# Antibody mutations at the surface of an actinomycete carrier protein

The target was a carrier domain-containing protein from Actinomycetes: MSELTDTTASPVPSVPQEPAKDLVVEYLLAKRPELGTIDPDYDLIDNRVLDSLGFVNFLYVLEEQTGREIALEEVSPEDFRTLRRIRARFFDGE

The starting antibody Fv, numbered sequentially along each chain, was: VH: QVQLQESGPGLVKPSQTLSLTCSFSGFLLDVDLAGIGWIRQPSGKGLEWLAYIDFLGLKQYNPSLKSRLTISKDTSKNQVSLKITSVTAADTAVYFCARAIELYYDYWGQGTLVTVSS VL: DIQMTQSTSSLSASVGDRVTITCRASQRIDGRLAWYQQKPGKAVKLLIYYASNLQSGVPSRFSGSGSGTDYTLTISSLQQEDFATYFCQQFNQDGSTFGQGTKLEIK

Structure prediction before any mutation:
């Protein structure tokens, strides 16, 4: 019955994937477990969570998470600076 | 083909700032996930690593010289610059720039001699 | 602050000899080591990366080995063009250190 309002601000998500599992966050926390969580605006580059030694492994994880091959000619280092930027550049729903 | 070319002043007076530029071609830092390092060699002596900057803009400095060193990049010009402040005769050397892949150097420039003299 | 020591500063050998050059780190470096060749008037050349991987275009007579703190560069049959100075390098996220070099001279 529509007496139970469908006007709640929290619609039921219909997510086909496992949205709680974030391979990128798991990878980053495996490198820096002391962080516990990663603020979306935490600078991954200045705090050396991302660096040149492991960057290719990070790209593999990002490609697995998104299902898309990353064209390095079309990105800049700033696209990887924060989780917010990574998600905006690579994760969006299209 | 990968090429690197150092340019510098040749002669610098003590206490001045030494400025060096590495111009490179045949690769792009962001596409090849590369870095540029600076290494120097005083006459008849070994190699001394100075500084490194990579495609992410992460920097590394020789800790014994860190207070005097500044490395920077200009990705649009394919250039990396190194400044060394307060130079003395101990800074007289051949200065090399080199491309790094994963922090080891696979291509080197020919080097440029810098002499610090009054 | 990892120091790299090449205990032999100069080594004399003849064409055809097997030559071993050693490099010791002041602490464990987990194979993050490269070897370089320097000849007067020529650009420095990478020979070996990650302790044992041969760089493309380097003759197969060159090989690297070692683990922990002790690393070696081996030239299995010395050629005339191999007389040069050889440097090791350690590298990590904090920086790099070169050994002082080993000059390989004709006997």
């Amino acid at each position: 019955m529509s007496e139970l309002t469908d006007t709640t601000a929290s619609p039921v998500p219909s997510v086909p994937q496992e949205p709680a599992k974030d391979l990128v966050v798991e990878y980053l926390l495996a490198k820096r477990p002391e962080l516990g969580t990663i603020d979306p605006d935490y600078d991954l580059i200045d705090n050396r969570v991302l660096d040149s030694l492991g960057f290719v492994n990070f790209l593999y994880v990002l490609e697995e998470q998104t299902g898309r091959e990353i064209a390095l000619e079309e990105v800049s280092p700033e696209d990887f600076r924060t989780l917010r930027r990574i998600r905006a550049r690579f994760f969006d729903g299209e | 083909q990968v090429q690197l070319q150092e340019s510098g002043p040749g002669l610098v007076k003590p206490s001045q700032t030494l400025s060096l530029t590495c111009s490179f071609s045949g690769f792009l830092l962001d596409v090849d996930l590369a870095g540029i390092g600076w290494i120097r060699q005083p006459s008849g002596k070994g190699l001394e690593w100075l500084a490194y900057i990579d495609f992410l803009g992460l920097k590394q400095y020789n800790p014994s010289l860190k207070s005097r060193l500044t490395i920077s990049k200009d990705t649009s010009k394919n250039q990396v610059s190194l400044k060394i402040t307060s130079v003395t005769a101990a800074d007289t050397a051949v200065y090399f720039c080199a491309r790094a892949i994963e922090l080891y150097y696979d291509y080197w420039g020919q080097g440029t001699l810098v002499t610090v003299s009054s | 602050d990892i120091q790299m020591t090449q205990s032999t500063s100069s080594l004399s050998a003849s064409v055809g000899d097997r030559v071993t050059i050693t490099c010791r780190a002041s602490q464990r470096i987990d194979g993050r080591l490269a070897w370089y060749q320097q000849k007067p008037g020529k650009a420095v050349k990478l020979l070996i990366y990650y302790a044992s991987n041969l760089q493309s275009g380097v003759p197969s007579r060159f090989s690297g080995s070692g683990s922990g703190t002790d690393y070696t560069l081996t030239i299995s049959s010395l050629q005339q063009e191999d007389f040069a100075t050889y440097f090791c390098q350690q590298f990590n996220q904090d920086g790099s250190t070169f050994g002082q070099g080993t000059k390989l001279e004709i006997k």

All structures and shifts in binding described here came from computation, not from measurement.

## The CDR-H2 loop

Isoleucine in place of heavy-chain Leu56 was predicted to be severely damaging. The leucine had rested against target Ile45, Asp51, Phe55 and Pro77, whereas the mutant could not be placed reliably on the target. The two side chains are isomers, so shape probably mattered: isoleucine branches closer to the backbone.

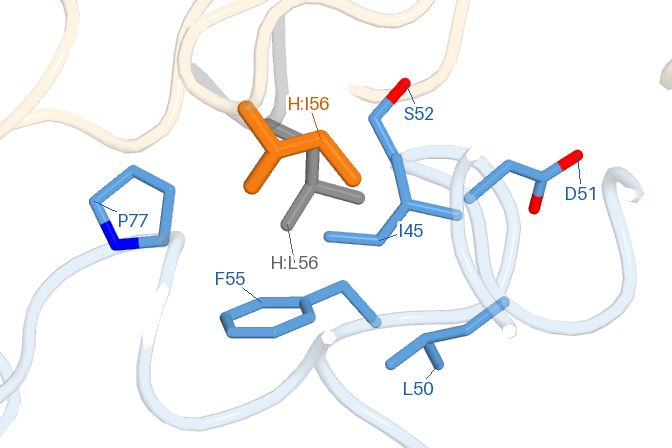
Isoleucine (orange) in place of heavy-chain Leu56 (gray), with target residues including Ile45, Asp51, Phe55 and Pro77 in blue. The close-ups each come from a single predicted structure, whose polar contacts are dashed; some don't hold up in repeat predictions, and the text doesn't count them.

With alanine in place of heavy-chain Tyr52, computed binding went up sharply. The tyrosine's hydrogen bond to target Ser52 disappeared and alanine made no lasting contact, while light-chain Arg32 gained a contact with target Leu53. Removing the bulky ring may have let neighbouring residues settle better. This mutant became the template for subsequent mutations.

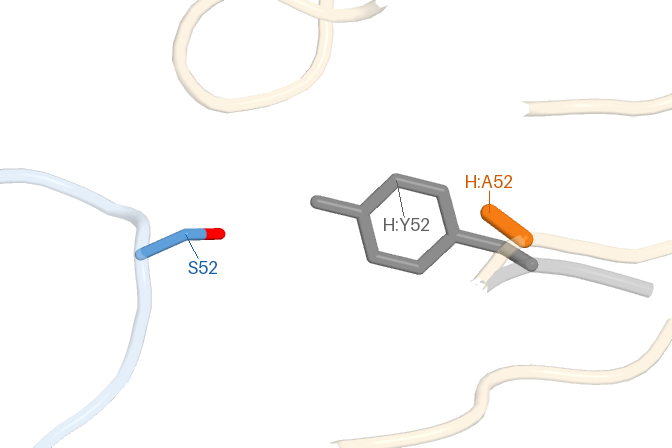
Alanine in place of heavy-chain Tyr52, with target Ser52.

## CDR-H1 beside target Pro77

Alanine in place of heavy-chain Asp30 was predicted to be harmless but no real help, so the template kept aspartate. Both residues touched target Pro77, although heavy-chain Leu56 lost its own contact with that proline. The carboxylate apparently contributed little.

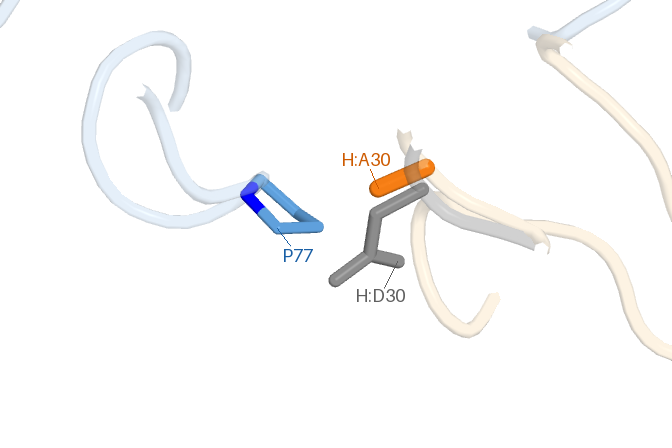
Alanine in place of heavy-chain Asp30, beside target Pro77.

## Around target Ser52

Threonine in place of heavy-chain Asp54, in CDR-H2, underperformed badly in silico. In the template, the aspartate lay against target Ser52 and hydrogen-bonded to it; the mutant gave no dependable complex. A carboxylate is a good acceptor for a serine hydroxyl, and the neutral, branched threonine may not have reproduced that pairing.

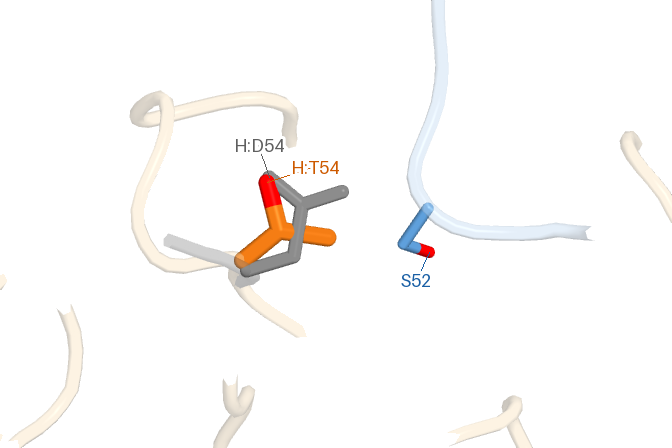
Threonine in place of heavy-chain Asp54, overlaid on the template's pose with target Ser52.

Computed binding went down steeply with threonine in place of heavy-chain Phe55. This CDR-H2 ring had leaned on target Ser52 and the target's own Phe55, and without it the binding arrangement became uncertain. A small polar side chain presumably could not supply the same broad nonpolar surface.

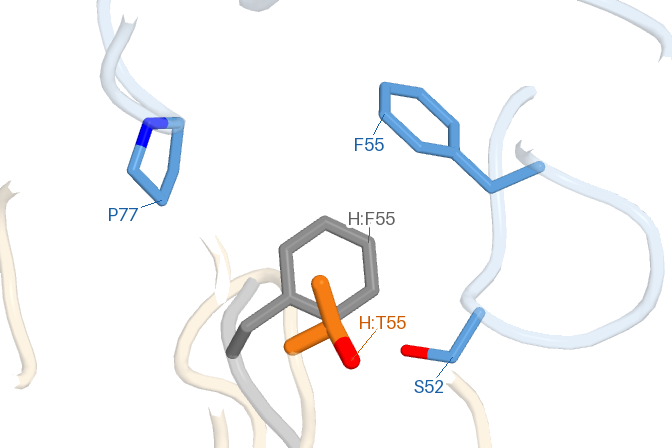
Threonine in place of heavy-chain Phe55, near target Ser52, Phe55 and Pro77.

Tyrosine in place of heavy-chain Glu102, in CDR-H3, was far inferior by the score. Glutamate had hydrogen-bonded to the backbone of target Gly54, and no trustworthy pose emerged for the mutant. Either the missing bond or crowding by the ring could have been responsible.

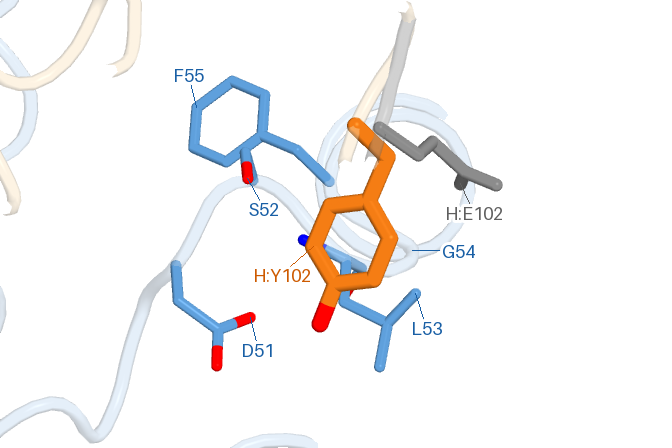
Tyrosine in place of heavy-chain Glu102, overlaid on the template's pose with target Asp51 through Phe55.

## Target Arg48 and Glu73

Arginine in place of heavy-chain Leu58, in CDR-H2, was predicted to be very harmful. Leucine had nestled against target Ile45, Arg48 and Asp51, but the mutant had no well-defined position on the target. A long, positive side chain may have been a poor neighbour for target Ile45 and Arg48, despite the nearby aspartate.

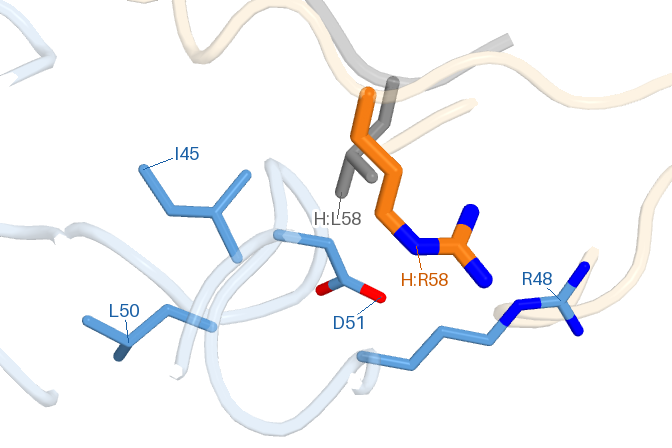
Arginine in place of heavy-chain Leu58, with target Ile45, Arg48, Leu50 and Asp51.

The mutant with tyrosine in place of heavy-chain Val31, in CDR-H1, underperformed the template in silico. Valine touched target Glu73, and tyrosine kept that contact while also reaching Leu72. The contacts did not explain the decline, a reminder that touching more of the target need not help.

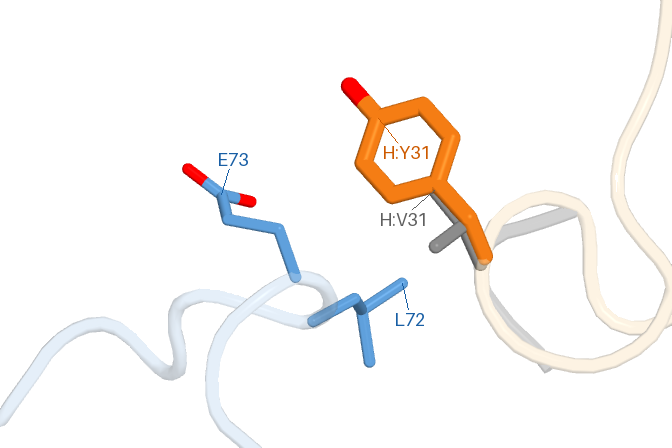
Tyrosine in place of heavy-chain Val31, beside target Leu72 and Glu73.

## Target Phe55 and Leu53

Lysine in place of heavy-chain Phe55 was predicted to be highly damaging. The ring that met target Ser52 and Phe55 was gone, and the complex could not be modelled with confidence. Since long, charged lysine fared poorly just as small threonine had, the position seemed to need hydrophobic bulk, perhaps specifically a ring.

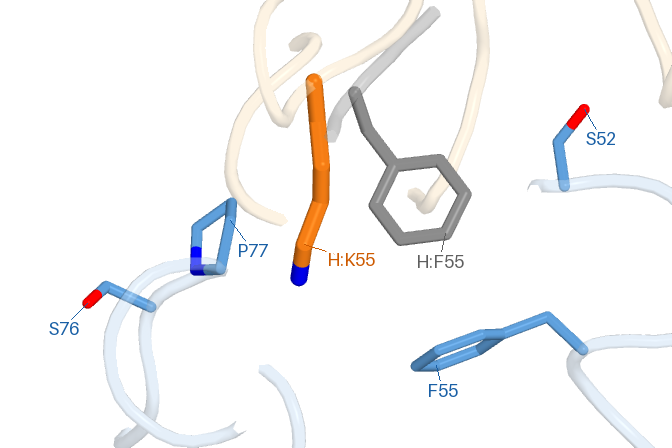
Lysine in place of heavy-chain Phe55, overlaid on the template's pose with target Ser52, Phe55, Ser76 and Pro77.

With isoleucine in place of heavy-chain Leu103, in CDR-H3, computed binding went down. Leucine had reached target Leu53, while isoleucine held no consistent contact, and heavy-chain Leu58 also lost touch with target Arg48. Moving the branch toward the backbone likely withdrew nonpolar surface from the target leucine.

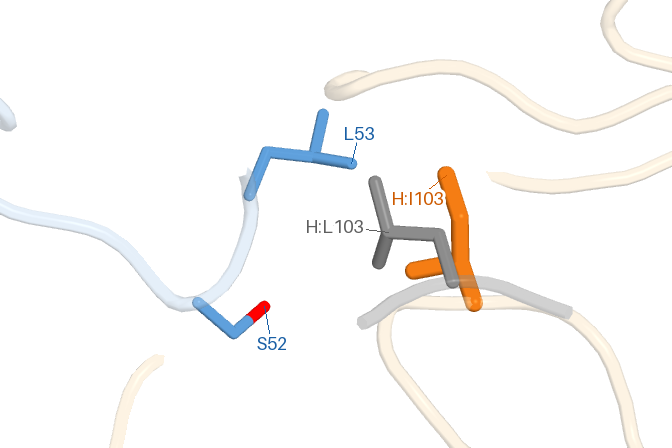
Isoleucine in place of heavy-chain Leu103, near target Ser52 and Leu53.

## CDR-H2 along target Ile45 and Arg48

Isoleucine in place of heavy-chain Leu58 was predicted to be advantageous. It met the same target residues as leucine, Ile45, Arg48 and Asp51, so the contacts alone did not account for the gain. Together with the arginine result, this suggested a site that favors aliphatic side chains and is sensitive to their shape. Heavy-chain Ile58 joined Ala52 in the template.

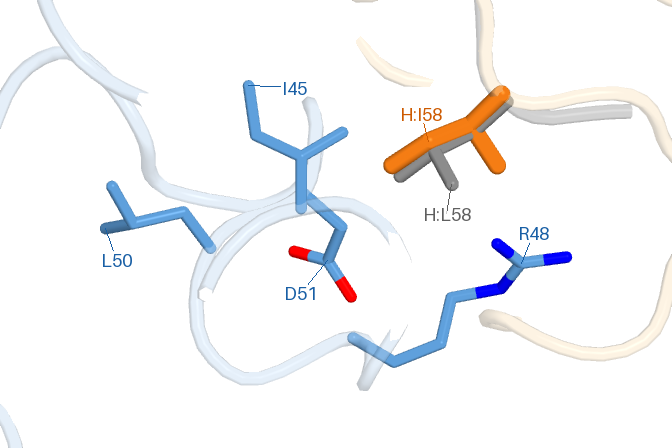
Isoleucine in place of heavy-chain Leu58, with target Ile45, Arg48, Leu50 and Asp51.

Threonine in place of heavy-chain Lys59 was inferior by the score. Both residues hydrogen-bonded to target Arg48 through their own backbone, leaving no change in contacts to blame. Lysine's charge might have suited this acidic target, though that remained a guess.

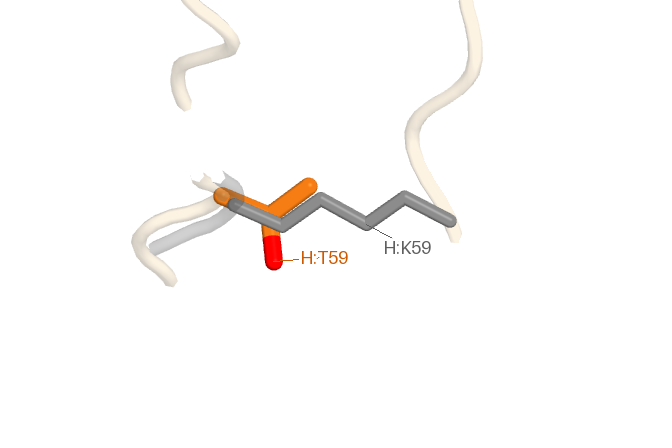
Threonine in place of heavy-chain Lys59, with no target residue near enough to draw.

## CDR-H1 and the surface around target Pro77

Tryptophan in place of heavy-chain Asp30 outperformed the template in silico. Where aspartate had touched only target Pro77, tryptophan spread across Phe55, Leu72, Val75, Ser76, Pro77 and Phe80 and hydrogen-bonded to the backbone of Leu72 and Val75. An indole suits such a patch, offering a wide nonpolar face and an NH donor. Because alanine had made little difference, the gain probably came from adding the ring rather than removing the charge.

Elsewhere, heavy-chain Glu102 lost its bond to target Gly54, and light-chain Arg32 parted from target Leu53. Heavy-chain Trp30 was carried into the template.

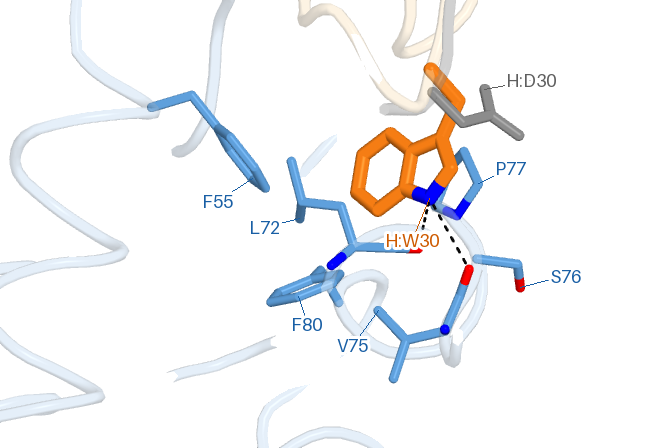
Tryptophan in place of heavy-chain Asp30, with target Phe55, Leu72, Val75, Ser76, Pro77 and Phe80.

## The target loop from Asp51 to Leu53

Leucine in place of heavy-chain Glu102 was predicted to be tolerated, with essentially no change, and was not kept. In this template glutamate only grazed target Ser52 and Leu53. Leucine settled against target Leu53, but heavy-chain Asp54 lost its hydrogen bond to target Ser52, and the effects may have cancelled. The charge thus looked dispensable here, hinting that tyrosine's problem had been bulk, although the templates differed.

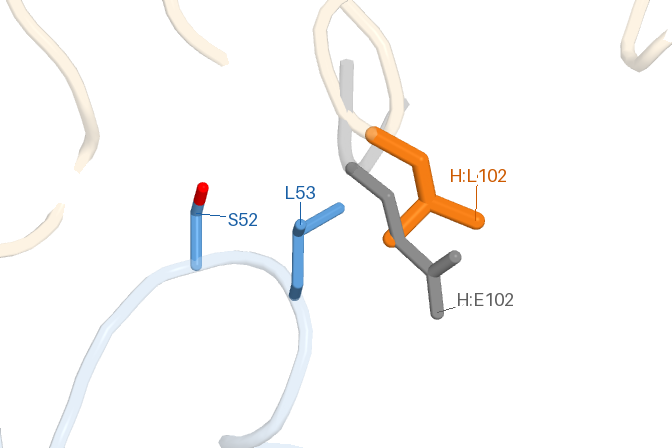
Leucine in place of heavy-chain Glu102, near target Ser52 and Leu53.

Isoleucine in place of heavy-chain Leu56, now made in the updated template, was again predicted to be harmful, though less severely. It retained leucine's contacts with target Ile45, Asp51 and Phe55. Light-chain Gln93 newly touched and hydrogen-bonded to target Asp51, but the backbone bond from heavy-chain Lys59 to target Arg48 was lost. Branching near the backbone may have disturbed how CDR-H2 sat in both templates.

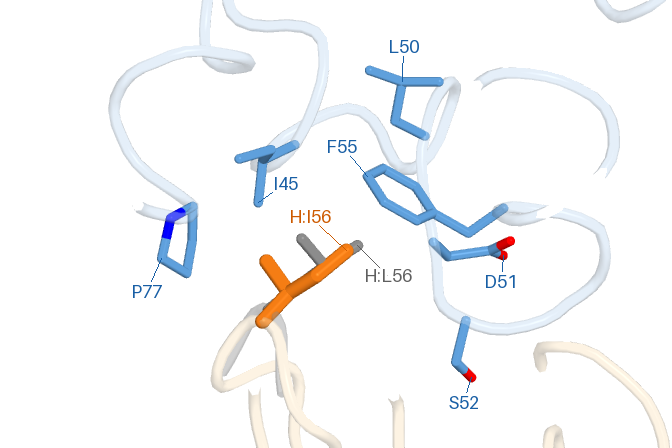
Isoleucine in place of heavy-chain Leu56, with target residues including Ile45, Asp51 and Phe55.

## The whole interface

The best design combined heavy-chain Trp30, Ala52 and Ile58. It was far superior to the starting antibody by the score, and its interface was modelled with confidence.

Its sequence was: VH: QVQLQESGPGLVKPSQTLSLTCSFSGFLLWVDLAGIGWIRQPSGKGLEWLAAIDFLGIKQYNPSLKSRLTISKDTSKNQVSLKITSVTAADTAVYFCARAIELYYDYWGQGTLVTVSS VL: DIQMTQSTSSLSASVGDRVTITCRASQRIDGRLAWYQQKPGKAVKLLIYYASNLQSGVPSRFSGSGSGTDYTLTISSLQQEDFATYFCQQFNQDGSTFGQGTKLEIK

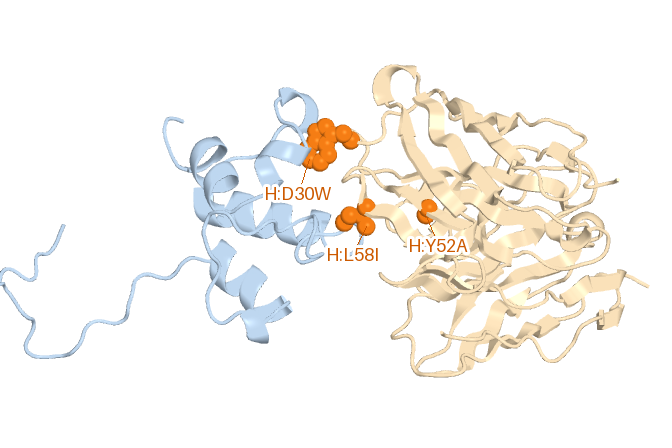
The final complex, with the target pale blue, the antibody pale orange and the side chains changed from the start as orange spheres.

The predictions favored a largely hydrophobic interface carried by the heavy chain. In CDR-H1, they preferred tryptophan at position 30, covering target Phe55 and the patch between Leu72 and Phe80, with compact valine at 31. Heavy-chain Leu33 also met target Phe55 and Leu72 but was never varied.

In CDR-H2, they favored a small residue at 52, aspartate at 54 to pair with target Ser52, phenylalanine at 55, leucine at 56, isoleucine at 58 and lysine at 59. In CDR-H3, they favored leucine at 103, which shared target Leu53 with the untested light-chain Phe91, while position 102 accepted glutamate or leucine.

In the heavy chain, the predictions argued against tyrosine at 31, 52 or 102, threonine at 54 or 59, polar or charged replacements at 55, and arginine at 58. Nor did they treat leucine and isoleucine as interchangeable: isoleucine was preferred at 58 but best avoided at 56 and 103.